# Side-chain replacements in a minibinder against an acyl-CoA thioesterase

The target was an acyl-CoA thioesterase from an Armatimonadota bacterium.

Target sequence: MSASYPLQTAIRVRTYELDSFGHVNNAEYLHYLEEARSEFLLQMGLSFHDFAAHHVQLVIVEASLRFVSPARYGDEIVIRGRCRDVRPASAWIDYVLTDRATGRVVATAETKGAFIDAATSKPCRAPEPFRTAFGAYTGAESG

Starting binder sequence: GDDDDDKEVLRVSLDPYDDDDDVIYKVRAELYTGGKVKEVEVEFSRSNNPSDLYDLLIKLASEFS

This is the structural model for those sequences.
């Protein structure tokens, strides 16, 4: 099965969170995922107005990062994404982070988002537009 | 493969837990390096904006730096 990552954005590494070797701190990659996820939602046609109109929020309840090759100051990181395991109240996003200049894999990641009702803070079903949007970006189609 | 065993893996998670009228989250961060695991876990009472939970995950993960 061919893996396809239909969502894409890019982020430039900043200097404020480097380790003693000049590499991006592990936790800082979670910030990159957050920025990428916001852009991915827009690409899927979902805005903060959609969240407000449906009275829902998306909470990340799990994230995993595998570090392959460290990013450094000034690198531009291409982040590709796809939705996975879209369920009535949750969905995963898979991420592949590559260095734009060399193509090397910097990291891979995944996040699990769960929908909650904004008024009650309790788990709820994803509204239909959200489930449809996530389902359209799974990358299951060839090409 | 064998190369995957050498890679550093950071995992963070949030488990909601009801306690009477409150929702309490167990917020956990784990760092896997060469077969070793470092971990931090805290409880967090739900009285804040849900967007703050991701920031809390990041803050806990930064304890490993």
């Amino acid at each position: 099965m061919s893996a396809s990552y239909p969502l894409q954005t890019a982020i430039r590494v900043r200097t404020y969170e480097l380790d003693s070797f000049g590499h991006v701190n592990n936790a800082e990659y979670l910030h990159y995922l957050e920025e990428a996820r916001s852009e991915f939602l827009l690409q899927m046609g979902l805005s903060f107005h959609d969240f407000a109109a449906h009275h829902v929020q998306l909470v990340i309840v799990e994230a995993s990062l595998r570090f392959v090759s460290p990013a450094r100051y000034g690198d531009e990181i291409v982040i590709r994404g796809r939705c996975r395991d879209v369920r009535p109240a949750s969905a995963w996003i898979d991420y592949v982070l590559t260095d734009r200049a060399t193509g090397r894999v910097v990291a891979t990641a995944e996040t699990k988002g769960a929908f909650i009702d904004a008024a009650t803070s309790k788990p709820c079903r994803a509204p239909e537009p959200f489930r449809t949007a996530f389902g359209a970006y799974t990358g299951a189609e060839s090409g | 493969g064998d190369d995957d065993d050498d890679k550093e893996v950071l995992r963070v998670s949030l488990d909601p837990y009801d306690d009477d009228d409150d929702v309490i989250y167990k917020v956990r961060a784990e760092l896997y390096t060469g077969g070793k695991v470092k971990e931090v876990e805290v409880e967090f009472s739900r009285s804040n904006n849900p967007s703050d939970l991701y920031d809390l995950l990041i803050k806990l993960a930064s304890e490993f730096s």

Nothing was measured experimentally; all structures and binding outcomes were computational predictions.

## Step 1: L14F and L53E

The predicted effect of L14F with L53E was weaker binding, and the starting design was kept. Leu14, on the binder's first strand, had lain against target Val61 and shared a backbone hydrogen bond with it, while Leu53, on the binder's helix, had grazed target Val59. The variant could not be placed reliably. A charge beside that nonpolar patch may have been costly, although the two replacements were not separated.

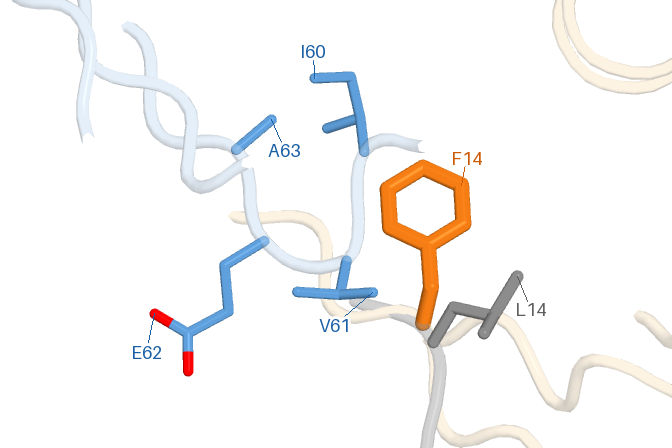
L14F is shown with the old side chain in gray, the new one in orange and target residues Ile60 to Ala63 in blue. The close-ups each come from a single predicted structure, whose polar contacts are dashed; some don't hold up in repeat predictions, and the text doesn't count them.

## Step 2: V9K and Y54H

Against the best design so far, V9K with Y54H was predicted to lose on binding. Binder Val9 had rested on target Arg66. Binder Tyr54 had nestled among target Leu30, Glu34, Arg37 and Ile60, hydrogen bonding to the Leu30 backbone. No dependable complex emerged, but lysine might have repelled Arg66, and histidine lacks the reach of the tyrosine hydroxyl.

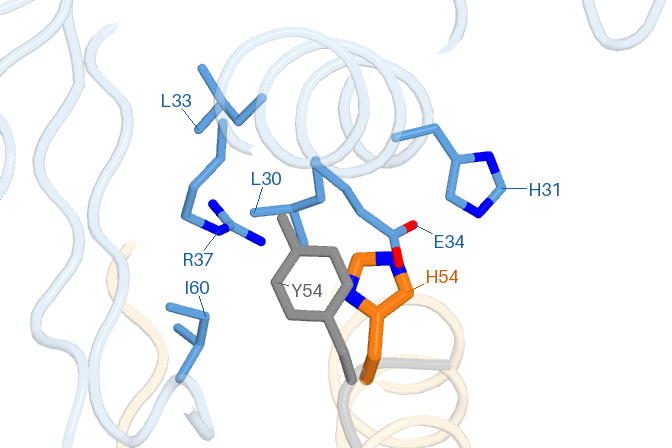
Y54H is shown with target Leu30, Glu34, Arg37 and Ile60.

## Step 3: V12A and Y54P

According to the model, V12A with Y54P likely diminished binding. Binder Val12 had met target Ala63 through both packing and a backbone hydrogen bond. The new arrangement was uncertain. Alanine offers less nonpolar surface, while proline would remove the tyrosine ring and could distort the binder's helix.

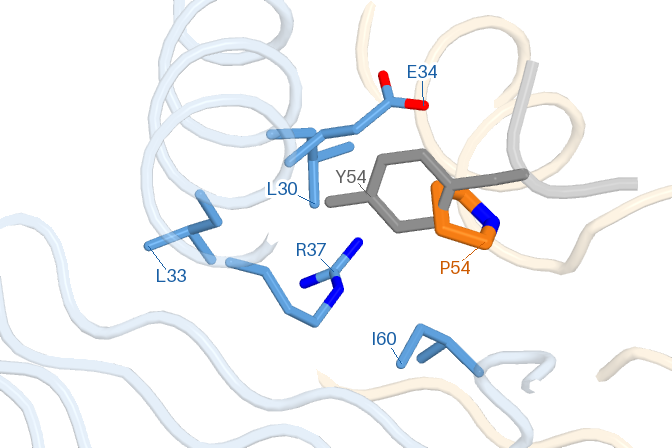
Y54P is shown with target Leu30, Leu33, Glu34, Arg37 and Ile60.

## Step 4: E8T and L14Y

The variant carrying E8T and L14Y was predicted to bind about as well as the starting design, which remained in place. Binder Thr8 lost the glutamate's hydrogen bond to target Asn26 but preserved the backbone bond and packing with target Phe67. Binder Tyr14 engaged target Val61 as leucine had, and binder Ser13 gained contact with target Glu62. An aromatic ring thus seemed acceptable at position 14, pointing to L53E as the likelier liability in step 1.

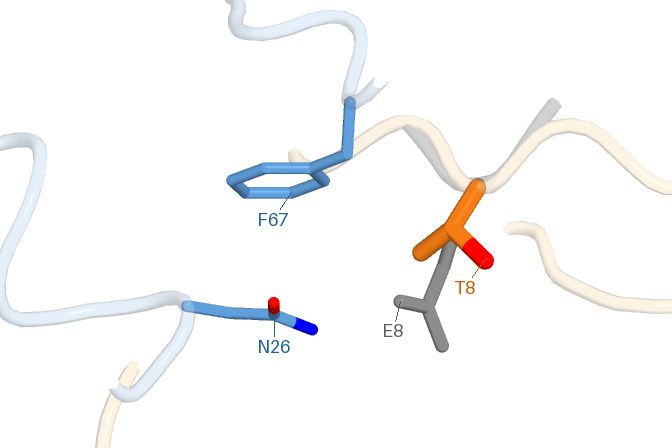
E8T is shown with target Asn26 and Phe67.

## Step 5: L10P and R46L

L10P with R46L gave a far worse predicted binder. Binder Leu10 had sat against target Leu30, Leu65 and Phe67, pairing its backbone with Leu65, and binder Arg46 had touched target Ser121 from a loop. The variant had no trustworthy placement. Proline lacks an amide hydrogen and fits strands poorly, so disrupted strand pairing was a plausible cause, though R46L may have contributed.

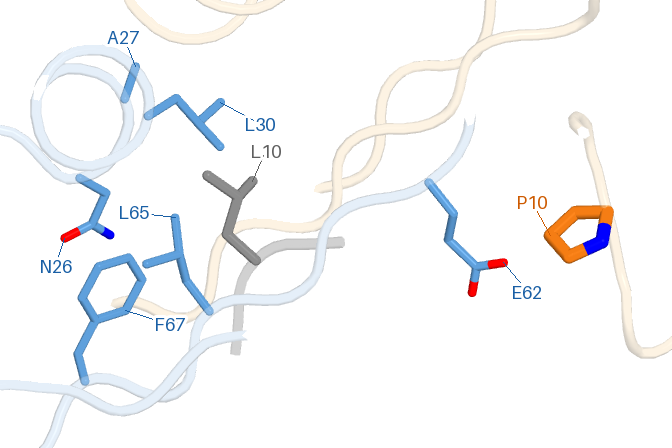
L10P is shown with the variant laid onto the earlier design's pose, beside target Leu30, Leu65 and Phe67.

## Step 6: D4I and R11L

D4I with R11L was computed to be unfavorable for binding. Asp4, in a binder loop, had made no lasting contact with the target, whereas binder Arg11 had formed a salt bridge with target Glu62. Although the variant's position was unresolved, loss of that charge pair offered the simplest explanation.

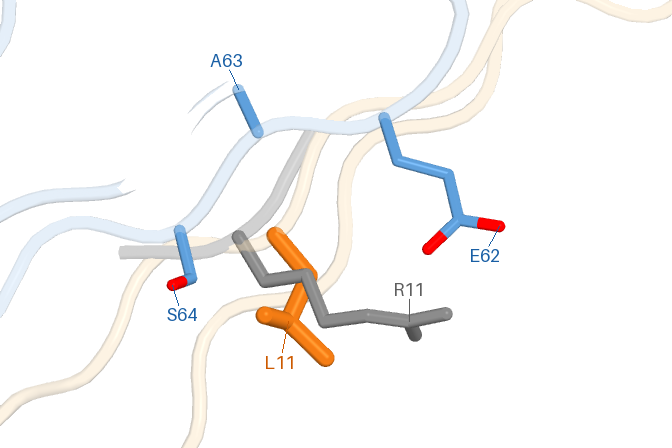
R11L is shown with target Glu62, Ala63 and Ser64.

## Step 7: D4E and R11G

The computed effect of D4E with R11G was weaker binding, again without a reliable complex. Glutamate conserved the charge at binder position 4, which strengthened the suspicion that Arg11 mattered. Glycine could not pair with the charge of target Glu62 and might also have loosened the binder's strand.

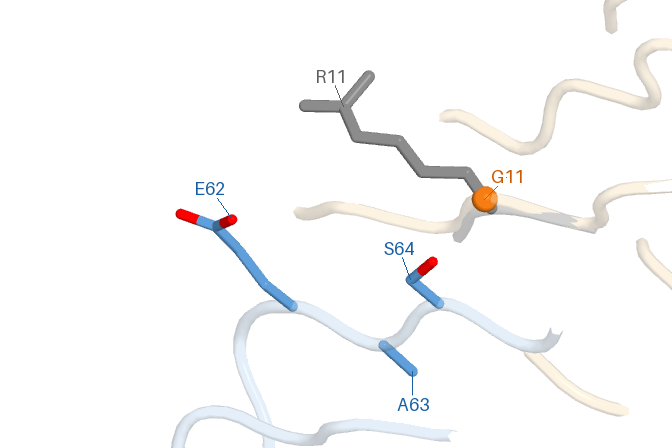
R11G is shown with target Glu62, Ala63 and Ser64.

## Step 8: E8P and V9L

Against the starting design, E8P with V9L won on predicted binding and became the best design so far. Binder Pro8 gave up the hydrogen bond to target Asn26 but retained the backbone bond and packing with target Phe67. Binder Leu9 lay against target Arg66, as valine had. Elsewhere, binder Lys7 gained a backbone hydrogen bond to Arg66, and binder Ala61 lost contact with target Ala27. Proline may have stiffened the loop entering the strand, or leucine may have better covered the arginine's aliphatic stem; neither was tested alone.

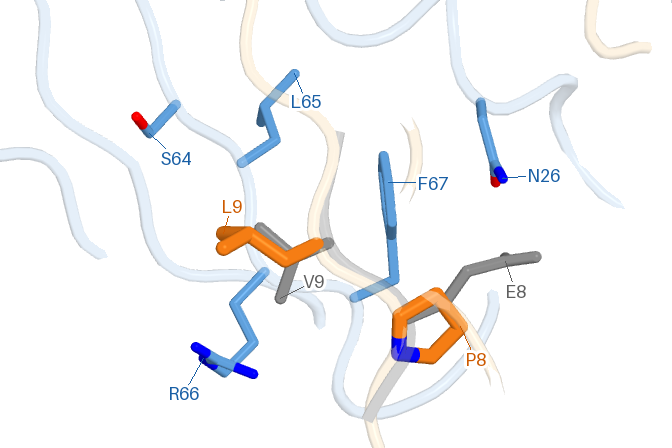
E8P and V9L are shown with target Asn26, Arg66 and Phe67.

## Step 9: D4Y and Y54V

In the model, D4Y with Y54V diminished binding, and the pair was not retained. Binder Tyr4 reached target Arg66, Val68, Val105 and Thr108, where aspartate had made no stable contact. Binder Val54, however, touched only target Glu34, forfeiting the hydrogen bond to Leu30 and the packing against Leu30, Arg37 and Ile60. Binder Val12 also parted from Leu30. These losses apparently outweighed any benefit from the loop.

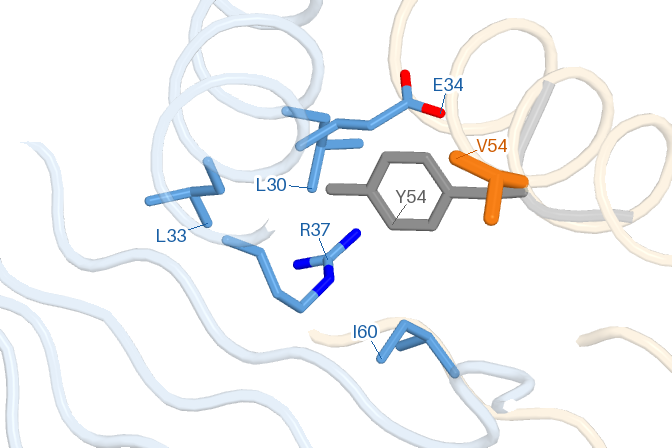
Y54V is shown with target Leu30, Glu34, Arg37 and Ile60.

## Step 10: L9H and S65R

The variant with L9H and S65R was predicted to be a much worse binder than the best design so far. Binder Leu9 had leaned on target Arg66, while the binder's terminal Ser65 had only brushed target Asn25. Polar histidine may have suited the arginine's stem poorly, but without a credible complex the size of the loss went unexplained.

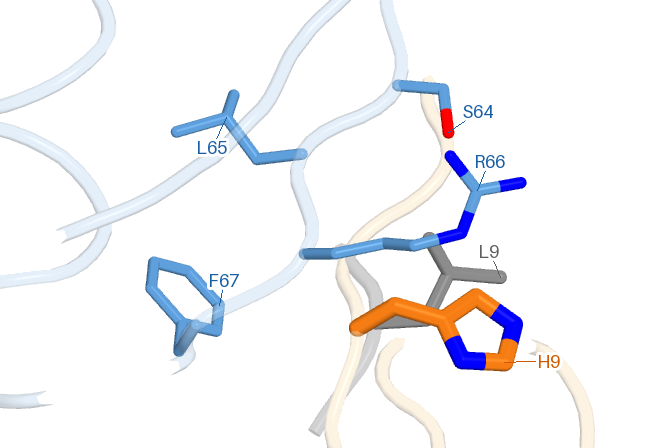
L9H is shown with target residues Ser64 to Phe67.

## Step 11: L10M and I58S

L10M with I58S produced a far poorer binder in the prediction, with no well-defined placement. Binder Leu10 had contacted target Leu65 and Phe67, and binder Ile58 had covered target Leu30 and His31. Small, polar serine would strip nonpolar surface from the helix, and flexible methionine might have fitted less snugly than leucine. Either could have driven the loss.

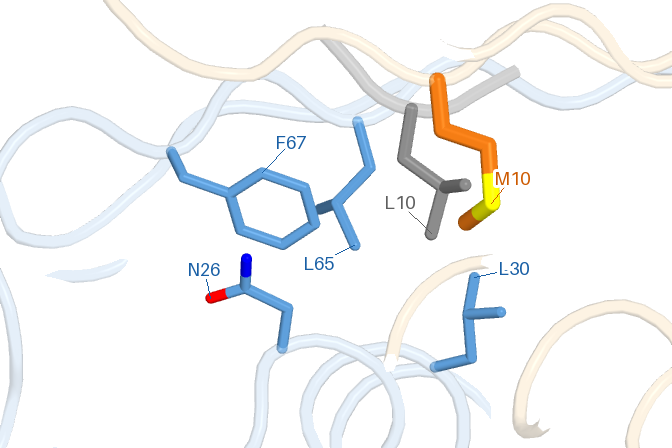
L10M is shown with target Asn26, Leu30, Leu65 and Phe67.

## Step 12: K7A and Y54V

The predicted effect of K7A with Y54V was much weaker binding. Binder Lys7 had stretched along target Arg66 and Val68, with a backbone hydrogen bond to Arg66. The variant could not be positioned with confidence. Shortening that lysine while removing the ring of binder Tyr54 presumably eroded the loop and helix contacts together.

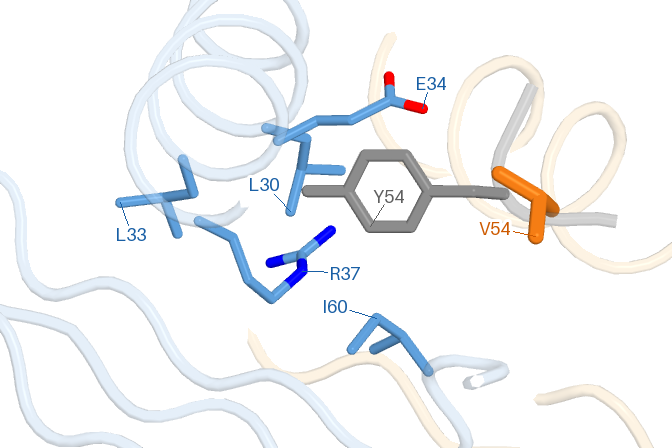
Y54V is shown with target Leu30, Leu33, Glu34, Arg37 and Ile60.

## Step 13: V12L and Y54R

Against the best design so far, V12L with Y54R was predicted to lose heavily on binding. Binder Val12 had fitted against target Leu30 and Ala63, and the variant's geometry remained uncertain. Leucine may have crowded that space, while arginine, despite the nearby target Glu34, would bring positive charge close to target Arg37 and the nonpolar Leu30 and Ile60.

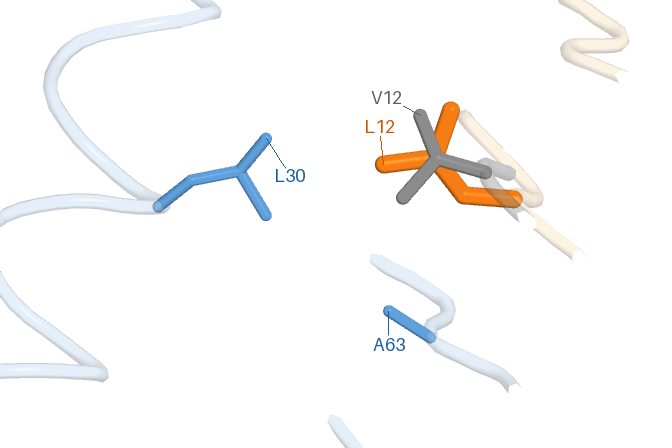
V12L is shown with target Leu30 and Ala63.

## Step 14: P8D and P50K

According to the model, P8D with P50K had little effect on binding, and neither was carried forward. Binder Asp8 maintained the backbone bond and packing with target Phe67, suggesting that the main chain mattered most there. Binder Lys50 lost the proline's contact with target Gln57, and binder Lys7 lost its bond to target Arg66. Binder Leu57 settled against target Ile60, while binder Asp52 approached the like-charged target Glu34. Gains and losses may have balanced.

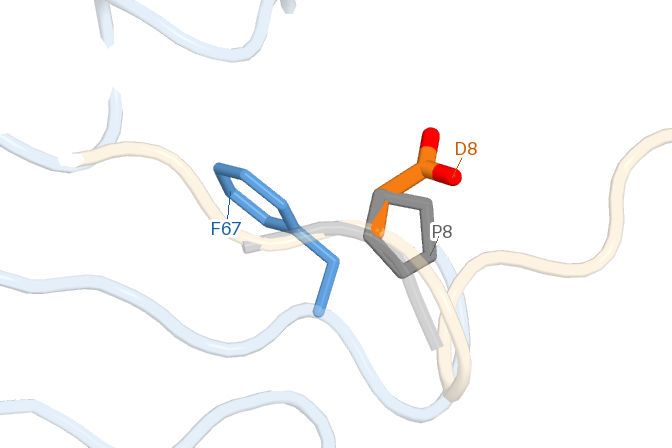
P8D is shown with target Phe67.

## Step 15: D4Y and L57M

The variant with D4Y and L57M was predicted to be a far better binder than the best design so far, and replaced it. Unlike the unengaged aspartate, binder Tyr4 lay against target Arg66, Val68, Val105 and Thr108, and both it and binder Asp5 made backbone hydrogen bonds to Arg66. Binder Leu57 had only skimmed target Leu30 and Ile60, whereas Met57 pressed against target Val61.

Binder Leu53 also gained contact with Val61, and binder Pro50 with target Ser121, although binder Val12 and Tyr54 drew away from target Leu30 and Arg37, respectively. In contrast to step 9, the loop contacts were added with Tyr54 still present. This plausibly extended the interface, but the share due to each replacement was unknown.

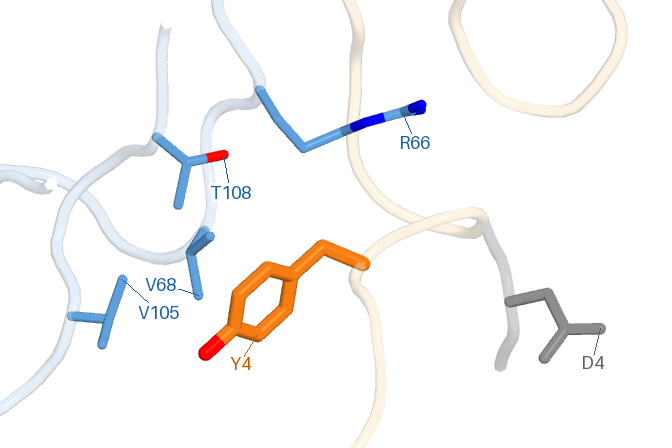
D4Y is shown with the old binder laid onto the new pose, beside target Arg66, Val68, Val105 and Thr108.

## Step 16: Y54V and I58V

Y54V with I58V was unfavorable for predicted binding and was not kept. Binder Val54 again touched only target Glu34, losing the tyrosine's hydrogen bond and its packing against target Leu30 and Ile60. Binder Val58 retained target Leu30 and His31 and added Ala27, and binder Asp55 gained a hydrogen bond to His31. However, binder Pro50 left target Ser121, and binder Leu53 left target Val59 and Val61, suggesting that the tyrosine had helped to seat the helix.

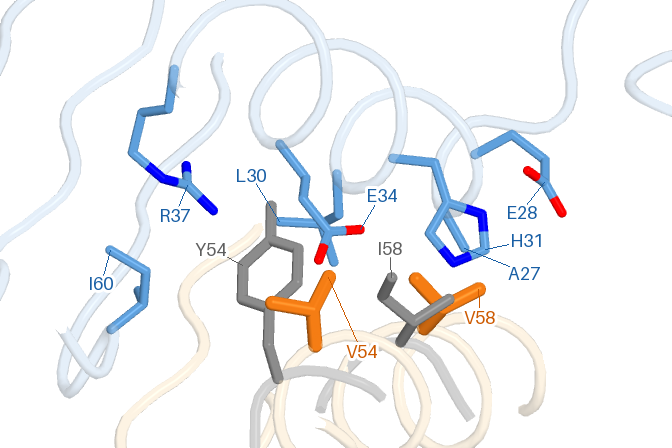
Y54V and I58V are shown with target Ala27, Leu30, His31, Glu34 and Ile60.

## The resulting design and the target's preferences

The best design overall came from step 15. It carried D4Y, E8P, V9L and L57M, had a confidently modelled interface, and was predicted to bind far better than the starting design.

Final binder sequence: GDDYDDKPLLRVSLDPYDDDDDVIYKVRAELYTGGKVKEVEVEFSRSNNPSDLYDLMIKLASEFS

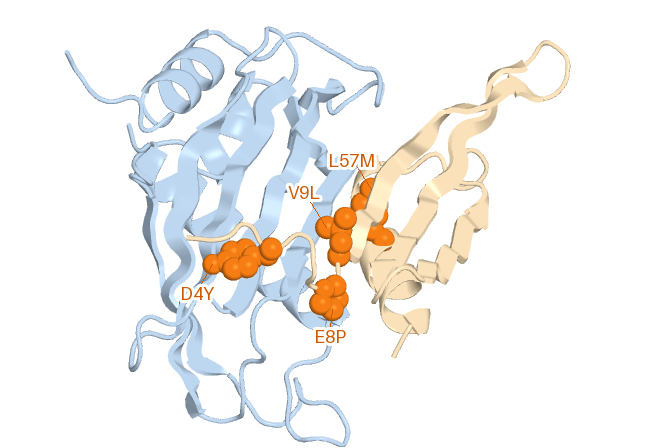
The whole final complex is shown with the target in pale blue, the binder in pale orange and side chains that differ from the start as orange spheres.

Because replacements came in pairs, preferences at single positions remained inferences. The predictions favored a binder strand and adjoining loop paired through the backbone with target Val61, Ala63, Leu65 and Phe67. That strand fared best with aliphatic side chains at positions 9, 10 and 12 and with Arg11 opposite target Glu62. Binder position 8 accepted several residues, and position 14 accepted leucine or tyrosine.

In the binder's loop, the predictions favored Tyr4 and Lys7 against target Arg66 and Val68. On its helix, they favored Tyr54, whose ring and hydroxyl suited the surface around target Leu30, flanked by nonpolar Leu53, Met57 and Ile58. Every variant lacking Tyr54 was predicted to bind worse. The predictions also argued against proline at binder position 10, removal of the positive charge at 11, and polar or charged side chains at 9, 53 and 58.